Mutating an antibody Fv against a DUF4357 domain

The starting design is an antibody Fv modelled on the DUF4357 domain-containing protein from Nocardiaceae. Its heavy chain sits against a loop and neighbouring helices of the target, while its light chain lies over adjoining strands. Structures and outcomes here are all computed, with each verdict resting on a score for the predicted interface and none on an experiment.

Target sequence, possibly one domain of the protein: MGRKPAEDMQLLLRLGLLKPSQVLRFPQPRKGLTHKAIVESDGTLRFQNTRYHSPTGAANAAAGTSNNGWLAWRLADGRNLDALRAKARKEMKRK

Starting design: VH: EVQLVESGGVLVKPGGSLKLSCAASGFSINVPYMSWVRQTPEKRLEWVATINLIFNEPYYTDDVKGRFTVSRDNARNNLFLQMSHLRSEDTGIYYCSRTDVYSPNPFWGRGTTLTVSS VL: DIQMTQSPTSLSVSVGETVTITCRISENDDLALAWYQQKEGKSPQLLVYAVDNLADGVPSRFSGSGSGTQYSLKINSLQSEDFGNYYCQHYEDFPATFGGGTKVEIK

The two are predicted to dock like this:
């Protein structure tokens, strides 16, 4: 059984790299849109009142096309979820 | 049960230094976020500092940068706010809080009162 | 820096009235806005997060709304236990900034 996206989101929360109620942004500049999702305390993303168990699921729902949600969803400072995940994985390896 | 108990607030003259303590019980302070928030005599709330204690990454409001430092003692399960060059504008009730990753509802202590006056 | 202007500074209202408190933010549209209630002698308590999400245990007579630079907290049919101070907070990455507060007094 492999690692699931929900486990990575929960790790980001446990390490404080994300917070419950954190707002994430997915800009689509060519369409003039910025989608917004809320980080829930269980690691899910809430987009338009639907909970998604992965960042990719939420991004696909928002854009209507296939997306890498770890690259699509960003903090206010512009860092994406994958940058946070890389920091989390580095911390877990430090022992 | 989770508790946060602040202490160390006293009367201090302007320019003075003081260290506030926050004793945590019911959890280890090796948590992602703990914060200091102060309330002025005019009842304004002012965020002072937050620290991610896992990465040891502190954040300060601009007004206190260079004057205040957050630190900890893991053995005693204490968070500290070291303050220097105190001003009358620093007067207030200082709260320690756990701004939690497990719930959007933070846990707050009862506060300790600092008065900066000649 | 995010500047926040909260109005009114105080209200004197009767039980059963509807109250609206506003918070104006100096920057762009942002969903990272919360509302806190502080009763006399107690620490602040979260009411609303992400503009319009009620925190656990908060009565449904409270609601949040807004977008862009202007946000509101509404209290429908105010109860006697609702008196106290109310604060908006912008809690995007640090710094986290509070509004100046609104004192709600019951006649």
């Amino acid at each position: 059984m492999g690692r699931k996206p929900a486990e990575d989101m929960q790790l980001l929360l446990r390490l404080g790299l994300l917070k419950p109620s954190q707002v994430l942004r997915f800009p689509q500049p060519r369409k003039g849109l910025t989608h917004k999702a809320i980080v829930e305390s269980d690691g899910t993303l809430r987009f338009q009142n639907t909970r998604y168990h992965s960042p990719t699921g939420a991004a696909n729902a928002a854009a209507g096309t296939s997306n890498n949600g770890w690259l699509a969803w960003r903090l206010a400072d512009g860092r994406n979820l994958d940058a946070l995940r890389a920091k989390a994985r580095k911390e877990m390896k430090r022992k | 049960e989770v508790q946060l108990v602040e202490s160390g607030g006293v009367l201090v003259k302007p320019g003075g230094s003081l260290k506030l303590s926050c004793a945590a019980s019911g959890f280890s302070i090796n948590v992602p976020y703990m914060s200091w928030v102060r309330q002025t005599p005019e009842k304004r709330l002012e965020w002072v500092a937050t620290i991610n204690l896992i990465f040891n990454e502190p954040y300060y409001t601009d007004d206190v940068k260079g004057r205040f430092t957050v630190s900890r003692d893991n053995a005693r399960n204490n968070l500290f706010l070291q303050m220097s060059h105190l001003r009358s504008e620093d007067t207030g009730i200082y709260y320690c809080s756990r701004t939690d990753v497990y719930s959007p509802n933070p846990f707050w202590g009862r506060g300790t009162t600092l008065t900066v006056s000649s | 820096d995010i500047q926040m202007t909260q109005s009114p500074t105080s209200l004197s209202v009767s039980v059963g009235e509807t109250v609206t408190i506003t918070c104006r933010i100096s920057e762009n549209d942002d969903l990272a806005l919360a509302w806190y209630q502080q009763k006399e002698g107690k620490s602040p308590q979260l009411l609303v997060y992400a503009v319009d999400n009620l925190a656990d245990g908060v009565p449904s007579r409270f609601s949040g709304s807004g977008s862009g630079t202007q946000y509101s907290l509404k209290i429908n049919s105010l109860q006697s236990e609702d008196f106290g101070n109310y604060y908006c907070q912008h809690y995007e990455d640090f710094p986290a900034t509070f509004g100046g507060g609104t004192k709600v007094e019951i006649k």

Binder residues carry the prefix H: for the heavy chain or L: for the light chain, and target residues have no prefix. Numbering runs sequentially along each chain.

At the outset, H:Y33 and H:N52 hydrogen bond to the target backbone at G16 and L15. H:I54 and H:F55 cover L15, and H:E57 forms a salt bridge with K87. In the light chain, L:Y91 holds S21, while L:D30 and L:E92 pair with R25. Each candidate is built on the best design so far and compared with it.

The first candidate carries L:D93N, in CDR-L3, where the aspartate only grazes the target's loop residue D77. Predicted affinity falls. The model finds no reliable pose, so the contacts cannot explain why removing a negative charge near another one fails to help.

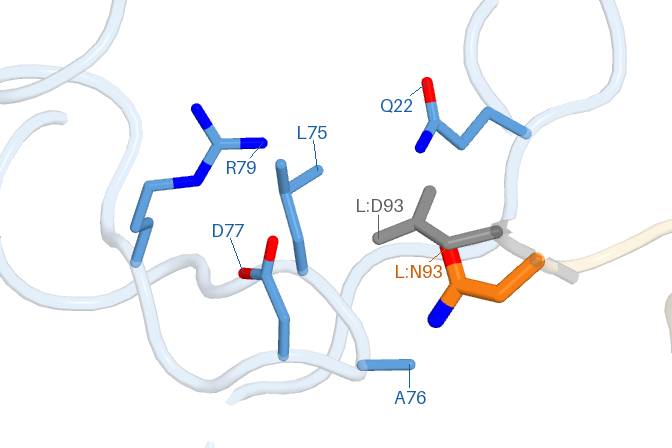
Close-up of L:D93N near Q22, A76, D77 and R79, with the old side chain gray, the new one orange and target residues blue. Each close-up shows one of several predicted models, with close polar atoms joined by dashes; the text goes by what most predictions agree on, which may be fewer bonds.

Next, L:Y91D and L:D93K are made together in CDR-L3. The tyrosine lies against S21 and hydrogen bonds to its backbone, and the aspartate is the one skimming D77. This candidate is far superior by the score and becomes the best design so far.

L:K93 rests against D77, L:D91 has no stable partner, and the pose shifts. CDR-H3 now engages, with H:D100 against K19 and H:Y102 against S21 and Q22, while H:Y33 and H:N52 lose their hydrogen bonds. Lysine plausibly suits an acidic neighbour, and removing the light-chain tyrosine may free S21 for the heavy-chain one, but neither mutation can be credited alone.

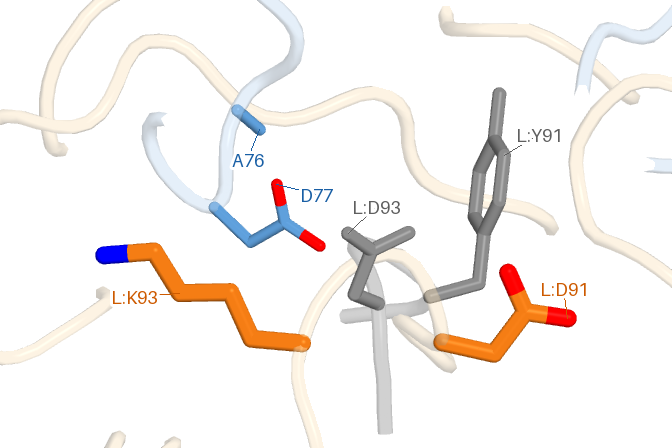
L:D93K and L:Y91D with A76 and D77, the old binder laid onto the new pose.

H:F55I changes a CDR-H2 residue whose ring contacts L15, L17, K87 and E91. Predicted affinity rises, and the mutation is kept alongside the two in the light chain. Isoleucine touches just L15 and E91, yet the hydrogen bonds from H:Y33 and H:N52 return and H:Y102 extends to V23, although H:P32 loses touch with L15. A more compact hydrophobic side chain probably lets the surrounding loops seat better.

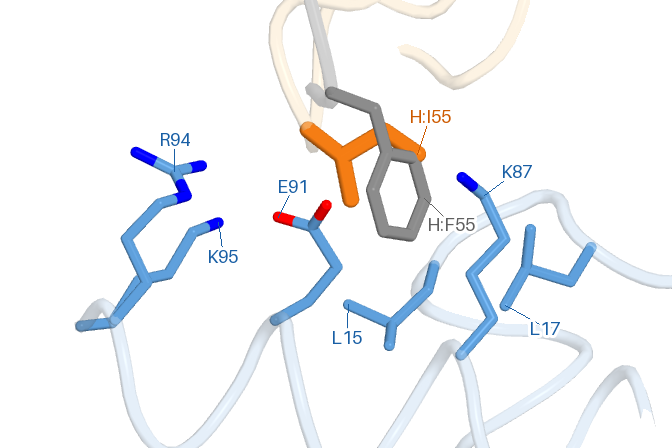
H:F55I among L15, L17, K87 and E91.

The following candidate combines H:I54R with L:D30N. In the best design so far, H:I54 leans on L15 and has a backbone hydrogen bond with K95, while L:D30 has a backbone hydrogen bond with R25 and a salt bridge with K36. The pair is predicted to weaken binding greatly. Arginine stays on L15 and bonds to the backbone of R14, but the K95 bond and the K36 salt bridge are gone. Both mutations add net positive charge against a basic surface, which may be the shared problem.

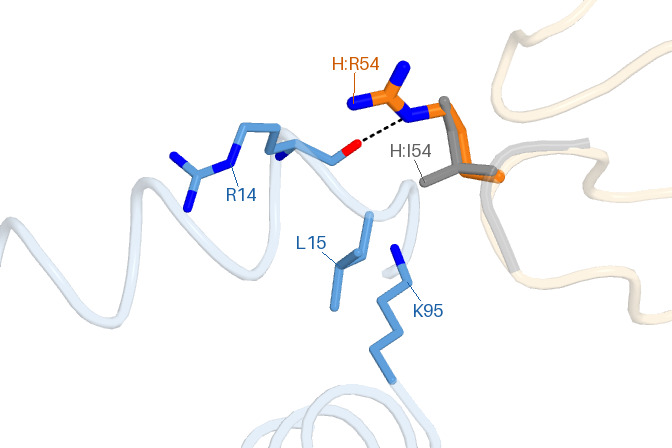
H:I54R beside R14, L15 and K95.

H:I54V shortens the same isoleucine, with its contacts to L15 and K95, by one carbon. Predicted affinity is essentially unchanged, so isoleucine stays. Valine keeps the L15 contact without the K95 bond, suggesting that this bond matters little while a branched hydrophobic group remains on the leucine.

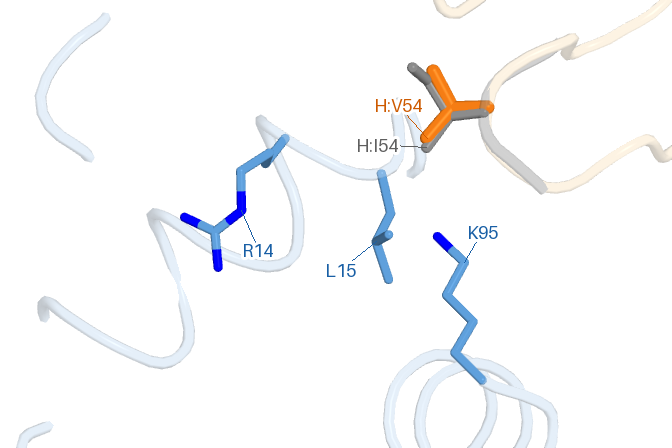
H:I54V with R14, L15 and K95.

In CDR-L1, L:L31A trims a leucine that by this stage only brushes R25 and A76. Predicted affinity decreases sharply. Alanine makes no lasting contact, but so small a loss hardly explains the result. The leucine may support the shape of its loop, a role that target contacts would not reveal.

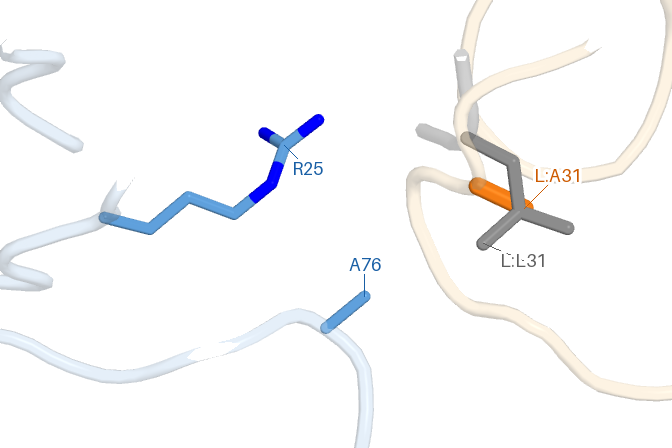
L:L31A near R25 and A76.

H:Y102D and L:D91F alter both CDR3 loops. H:Y102 lies along the strand residues S21, Q22 and V23 and hydrogen bonds to the V23 backbone, while L:D91 has by now found a salt bridge with K19. The candidate is far inferior by the score and has no trustworthy pose. Losing the ring on the strand, losing the charge pair, or both could be responsible.

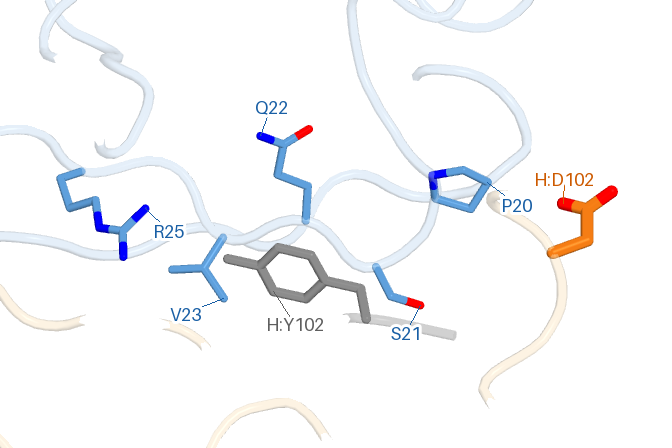
H:Y102D overlaid on the earlier pose, with P20, S21, Q22, V23 and R25.

Another candidate pairs H:Y102S with L:A32W, removing the ring that covers S21 to V23 and enlarging a CDR-L1 alanine that just reaches R25. Predicted affinity falls steeply. Serine only skims P20 and S21. Tryptophan bonds to the S21 backbone and presses on V23, and L:D29 gains a backbone hydrogen bond with R25. An aromatic ring supplied from the light chain apparently cannot stand in for the one in CDR-H3, though the tryptophan may also carry a cost of its own.

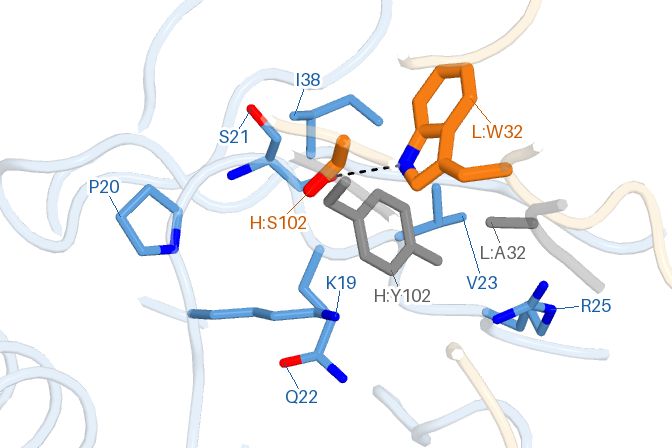
H:Y102S and L:A32W around P20, S21, V23 and R25.

H:N52R comes with L:E92D. The CDR-H2 asparagine hydrogen bonds to the L15 backbone, and the CDR-L3 glutamate pairs with R25 and touches A76. These mutations are predicted to weaken binding substantially.

Arginine keeps the backbone bond and gains a salt bridge with E91, but brings its positive charge close to K87. The shorter L:D92 holds nothing steadily. The pose shifts, and although H:Y102 picks up K19, it leaves V23, H:I55 leaves L15, and H:E57 parts from K87. Charge repulsion and lost reach are both plausible causes, and the new salt bridge does not compensate.

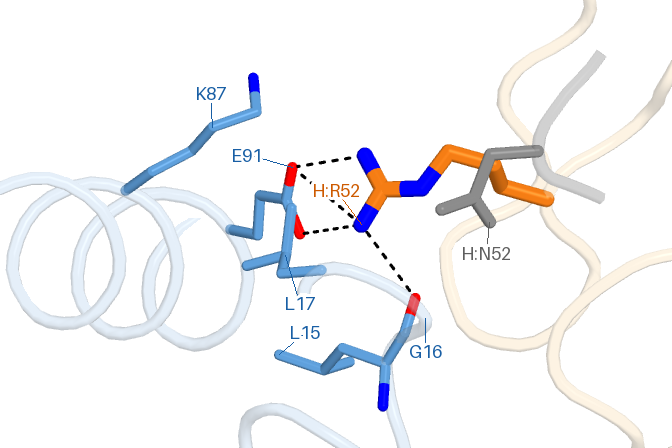
H:N52R among L15, G16, L17, K87 and E91.

H:E57Q and L:K93R are chemically modest swaps, affecting the glutamate paired with K87 and the lysine lying against D77. Predicted affinity decreases greatly, and the model cannot place the binder with confidence. Glutamine cannot form the salt bridge, and arginine's broad tip may fit less well than lysine's, but these effects are not separated.

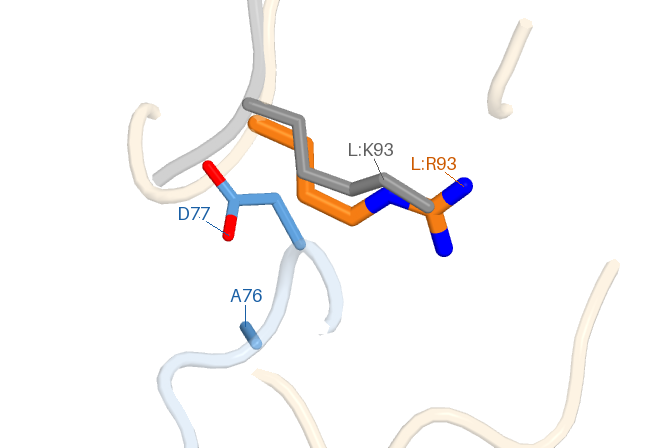
L:K93R beside A76 and D77.

H:I55T puts threonine in place of the isoleucine touching L15 and E91. By the score, it is far inferior. Threonine reaches the same residues, so the contacts alone do not account for the drop. It is branched like isoleucine but smaller and polar, and probably makes a poorer cover for L15.

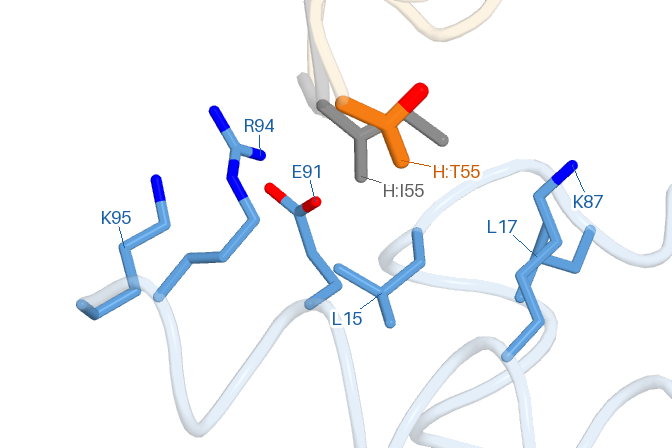
H:I55T with L15, L17, K87 and E91.

H:D100P replaces the CDR-H3 aspartate that rests against K19. Predicted affinity falls a long way. Proline merely grazes P20, and H:Y102 lets go of Q22 and V23. Besides removing a negative charge near a lysine, proline restricts the backbone and may bend the loop that presents the tyrosine.

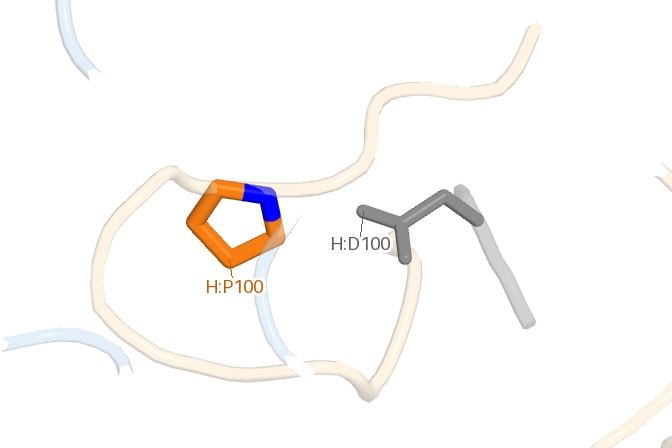
Close-up of H:D100P, with no target residue near enough to be drawn.

H:P32A and H:I55L change the CDR-H1 proline on G16 and the isoleucine on L15 and E91. Together they are predicted to weaken binding. Alanine loses steady contact, while leucine keeps the isoleucine's partners and adds L17. Phenylalanine also reached L17, so extending that way may not pay, although the missing proline could contribute too.

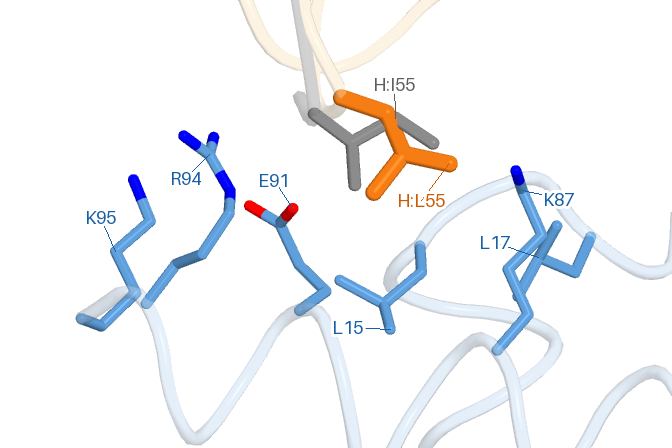
H:I55L near L15, L17, K87 and E91.

H:Y102S is now made alone, again at the tyrosine spanning S21, Q22 and V23. Predicted affinity decreases markedly. Serine touches only S21, and added contact between L:D30 and K36 does not make up for it. This mutation is thus enough for a large loss without L:A32W, probably because serine leaves much of the strand uncovered.

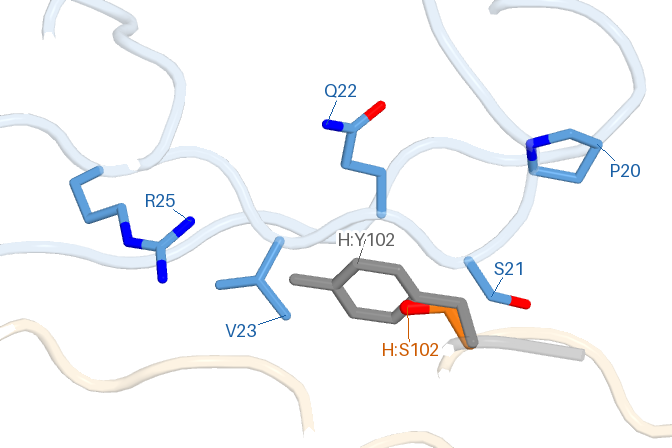
H:Y102S along P20, S21, Q22, V23 and R25.

H:P32L with H:N52S changes the proline against G16 and the asparagine bonded to the L15 backbone. The result is far inferior by the score, with no dependable pose. Leucine might crowd the loop and serine might be too short for the bond, but without a pose both ideas are conjecture.

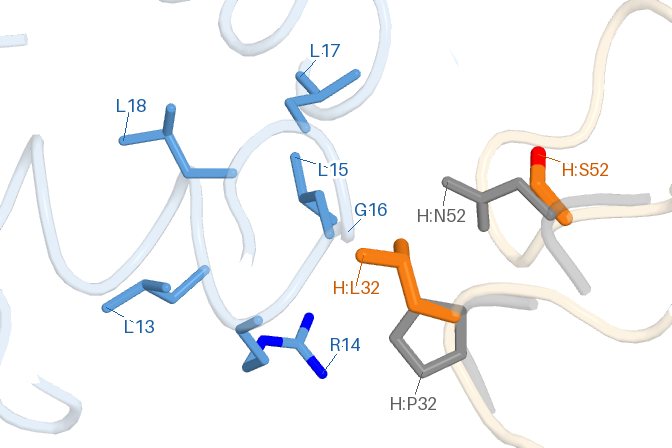
H:P32L and H:N52S overlaid on the earlier pose, beside the target stretch from L13 to L18.

H:P32A is also tried with H:Y33W. The proline touches G16, and the tyrosine bonds to the G16 backbone and lies against K19. Predicted affinity holds about level, and the pair is not adopted. Alanine again loses contact, while tryptophan keeps the bond and covers both G16 and K19. Either the proline is dispensable or the larger ring offsets its loss.

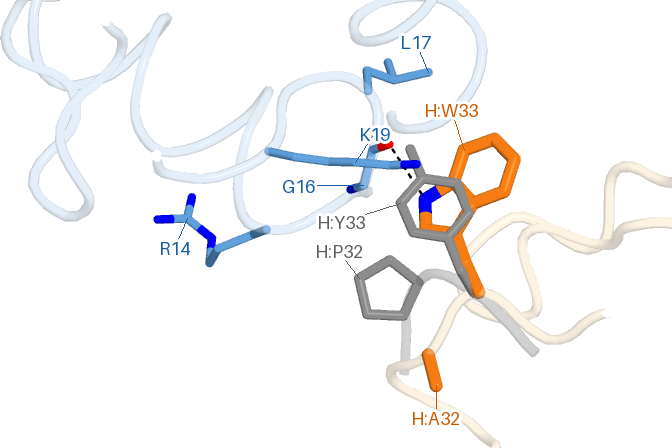
H:Y33W and H:P32A near R14, G16, L17 and K19.

H:Y102F removes the hydroxyl from the tyrosine that lies on S21 to V23 and bonds to the V23 backbone. The score is about the same, and tyrosine is retained. Phenylalanine keeps the packing along the strand without the hydrogen bond. Taken with the serine result, this implies that the ring matters much more than the hydroxyl.

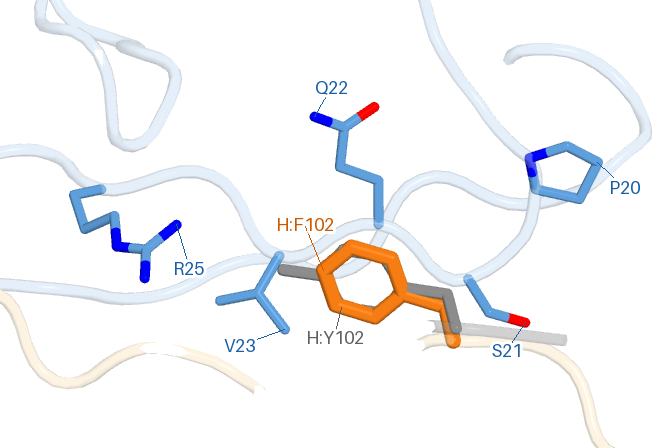
H:Y102F against P20, S21, Q22, V23 and R25.

The best design overall carries L:Y91D, L:D93K and H:F55I. It is far superior to the start by the score, and its interface is predicted with confidence.

Final design: VH: EVQLVESGGVLVKPGGSLKLSCAASGFSINVPYMSWVRQTPEKRLEWVATINLIINEPYYTDDVKGRFTVSRDNARNNLFLQMSHLRSEDTGIYYCSRTDVYSPNPFWGRGTTLTVSS VL: DIQMTQSPTSLSVSVGETVTITCRISENDDLALAWYQQKEGKSPQLLVYAVDNLADGVPSRFSGSGSGTQYSLKINSLQSEDFGNYYCQHDEKFPATFGGGTKVEIK

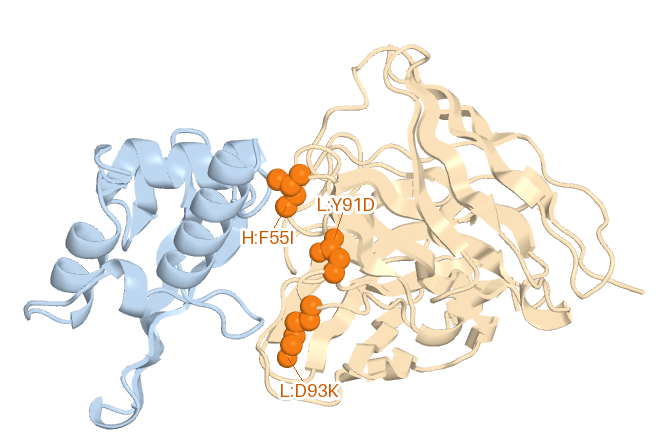
The whole final complex, with the target pale blue, the binder pale orange and side chains that differ from the start as orange spheres.

Against this target, the predictions favor an aromatic ring, tyrosine or phenylalanine, at H:102 over S21 to V23, with aspartate rather than proline at H:100. Around L15 they favor compact hydrophobic side chains: isoleucine at H:55, and isoleucine or valine at H:54. The backbone at L15 and G16 is met by H:N52 and an aromatic hydrogen-bond donor at H:33. Leucine is preferred to alanine at L:31 despite its slight contact.

The favored design also matches charges, setting L:D91 against K19, L:E92 against R25, L:D30 against K36, H:E57 against K87 and L:K93 beside D77. Support for each pairing is less direct, because these residues were mostly changed two at a time. The predictions argue against neutralizing or shortening those acids, adding arginine in CDR-H2, putting a polar or bulky aromatic residue at H:55, and above all giving up the ring at H:102.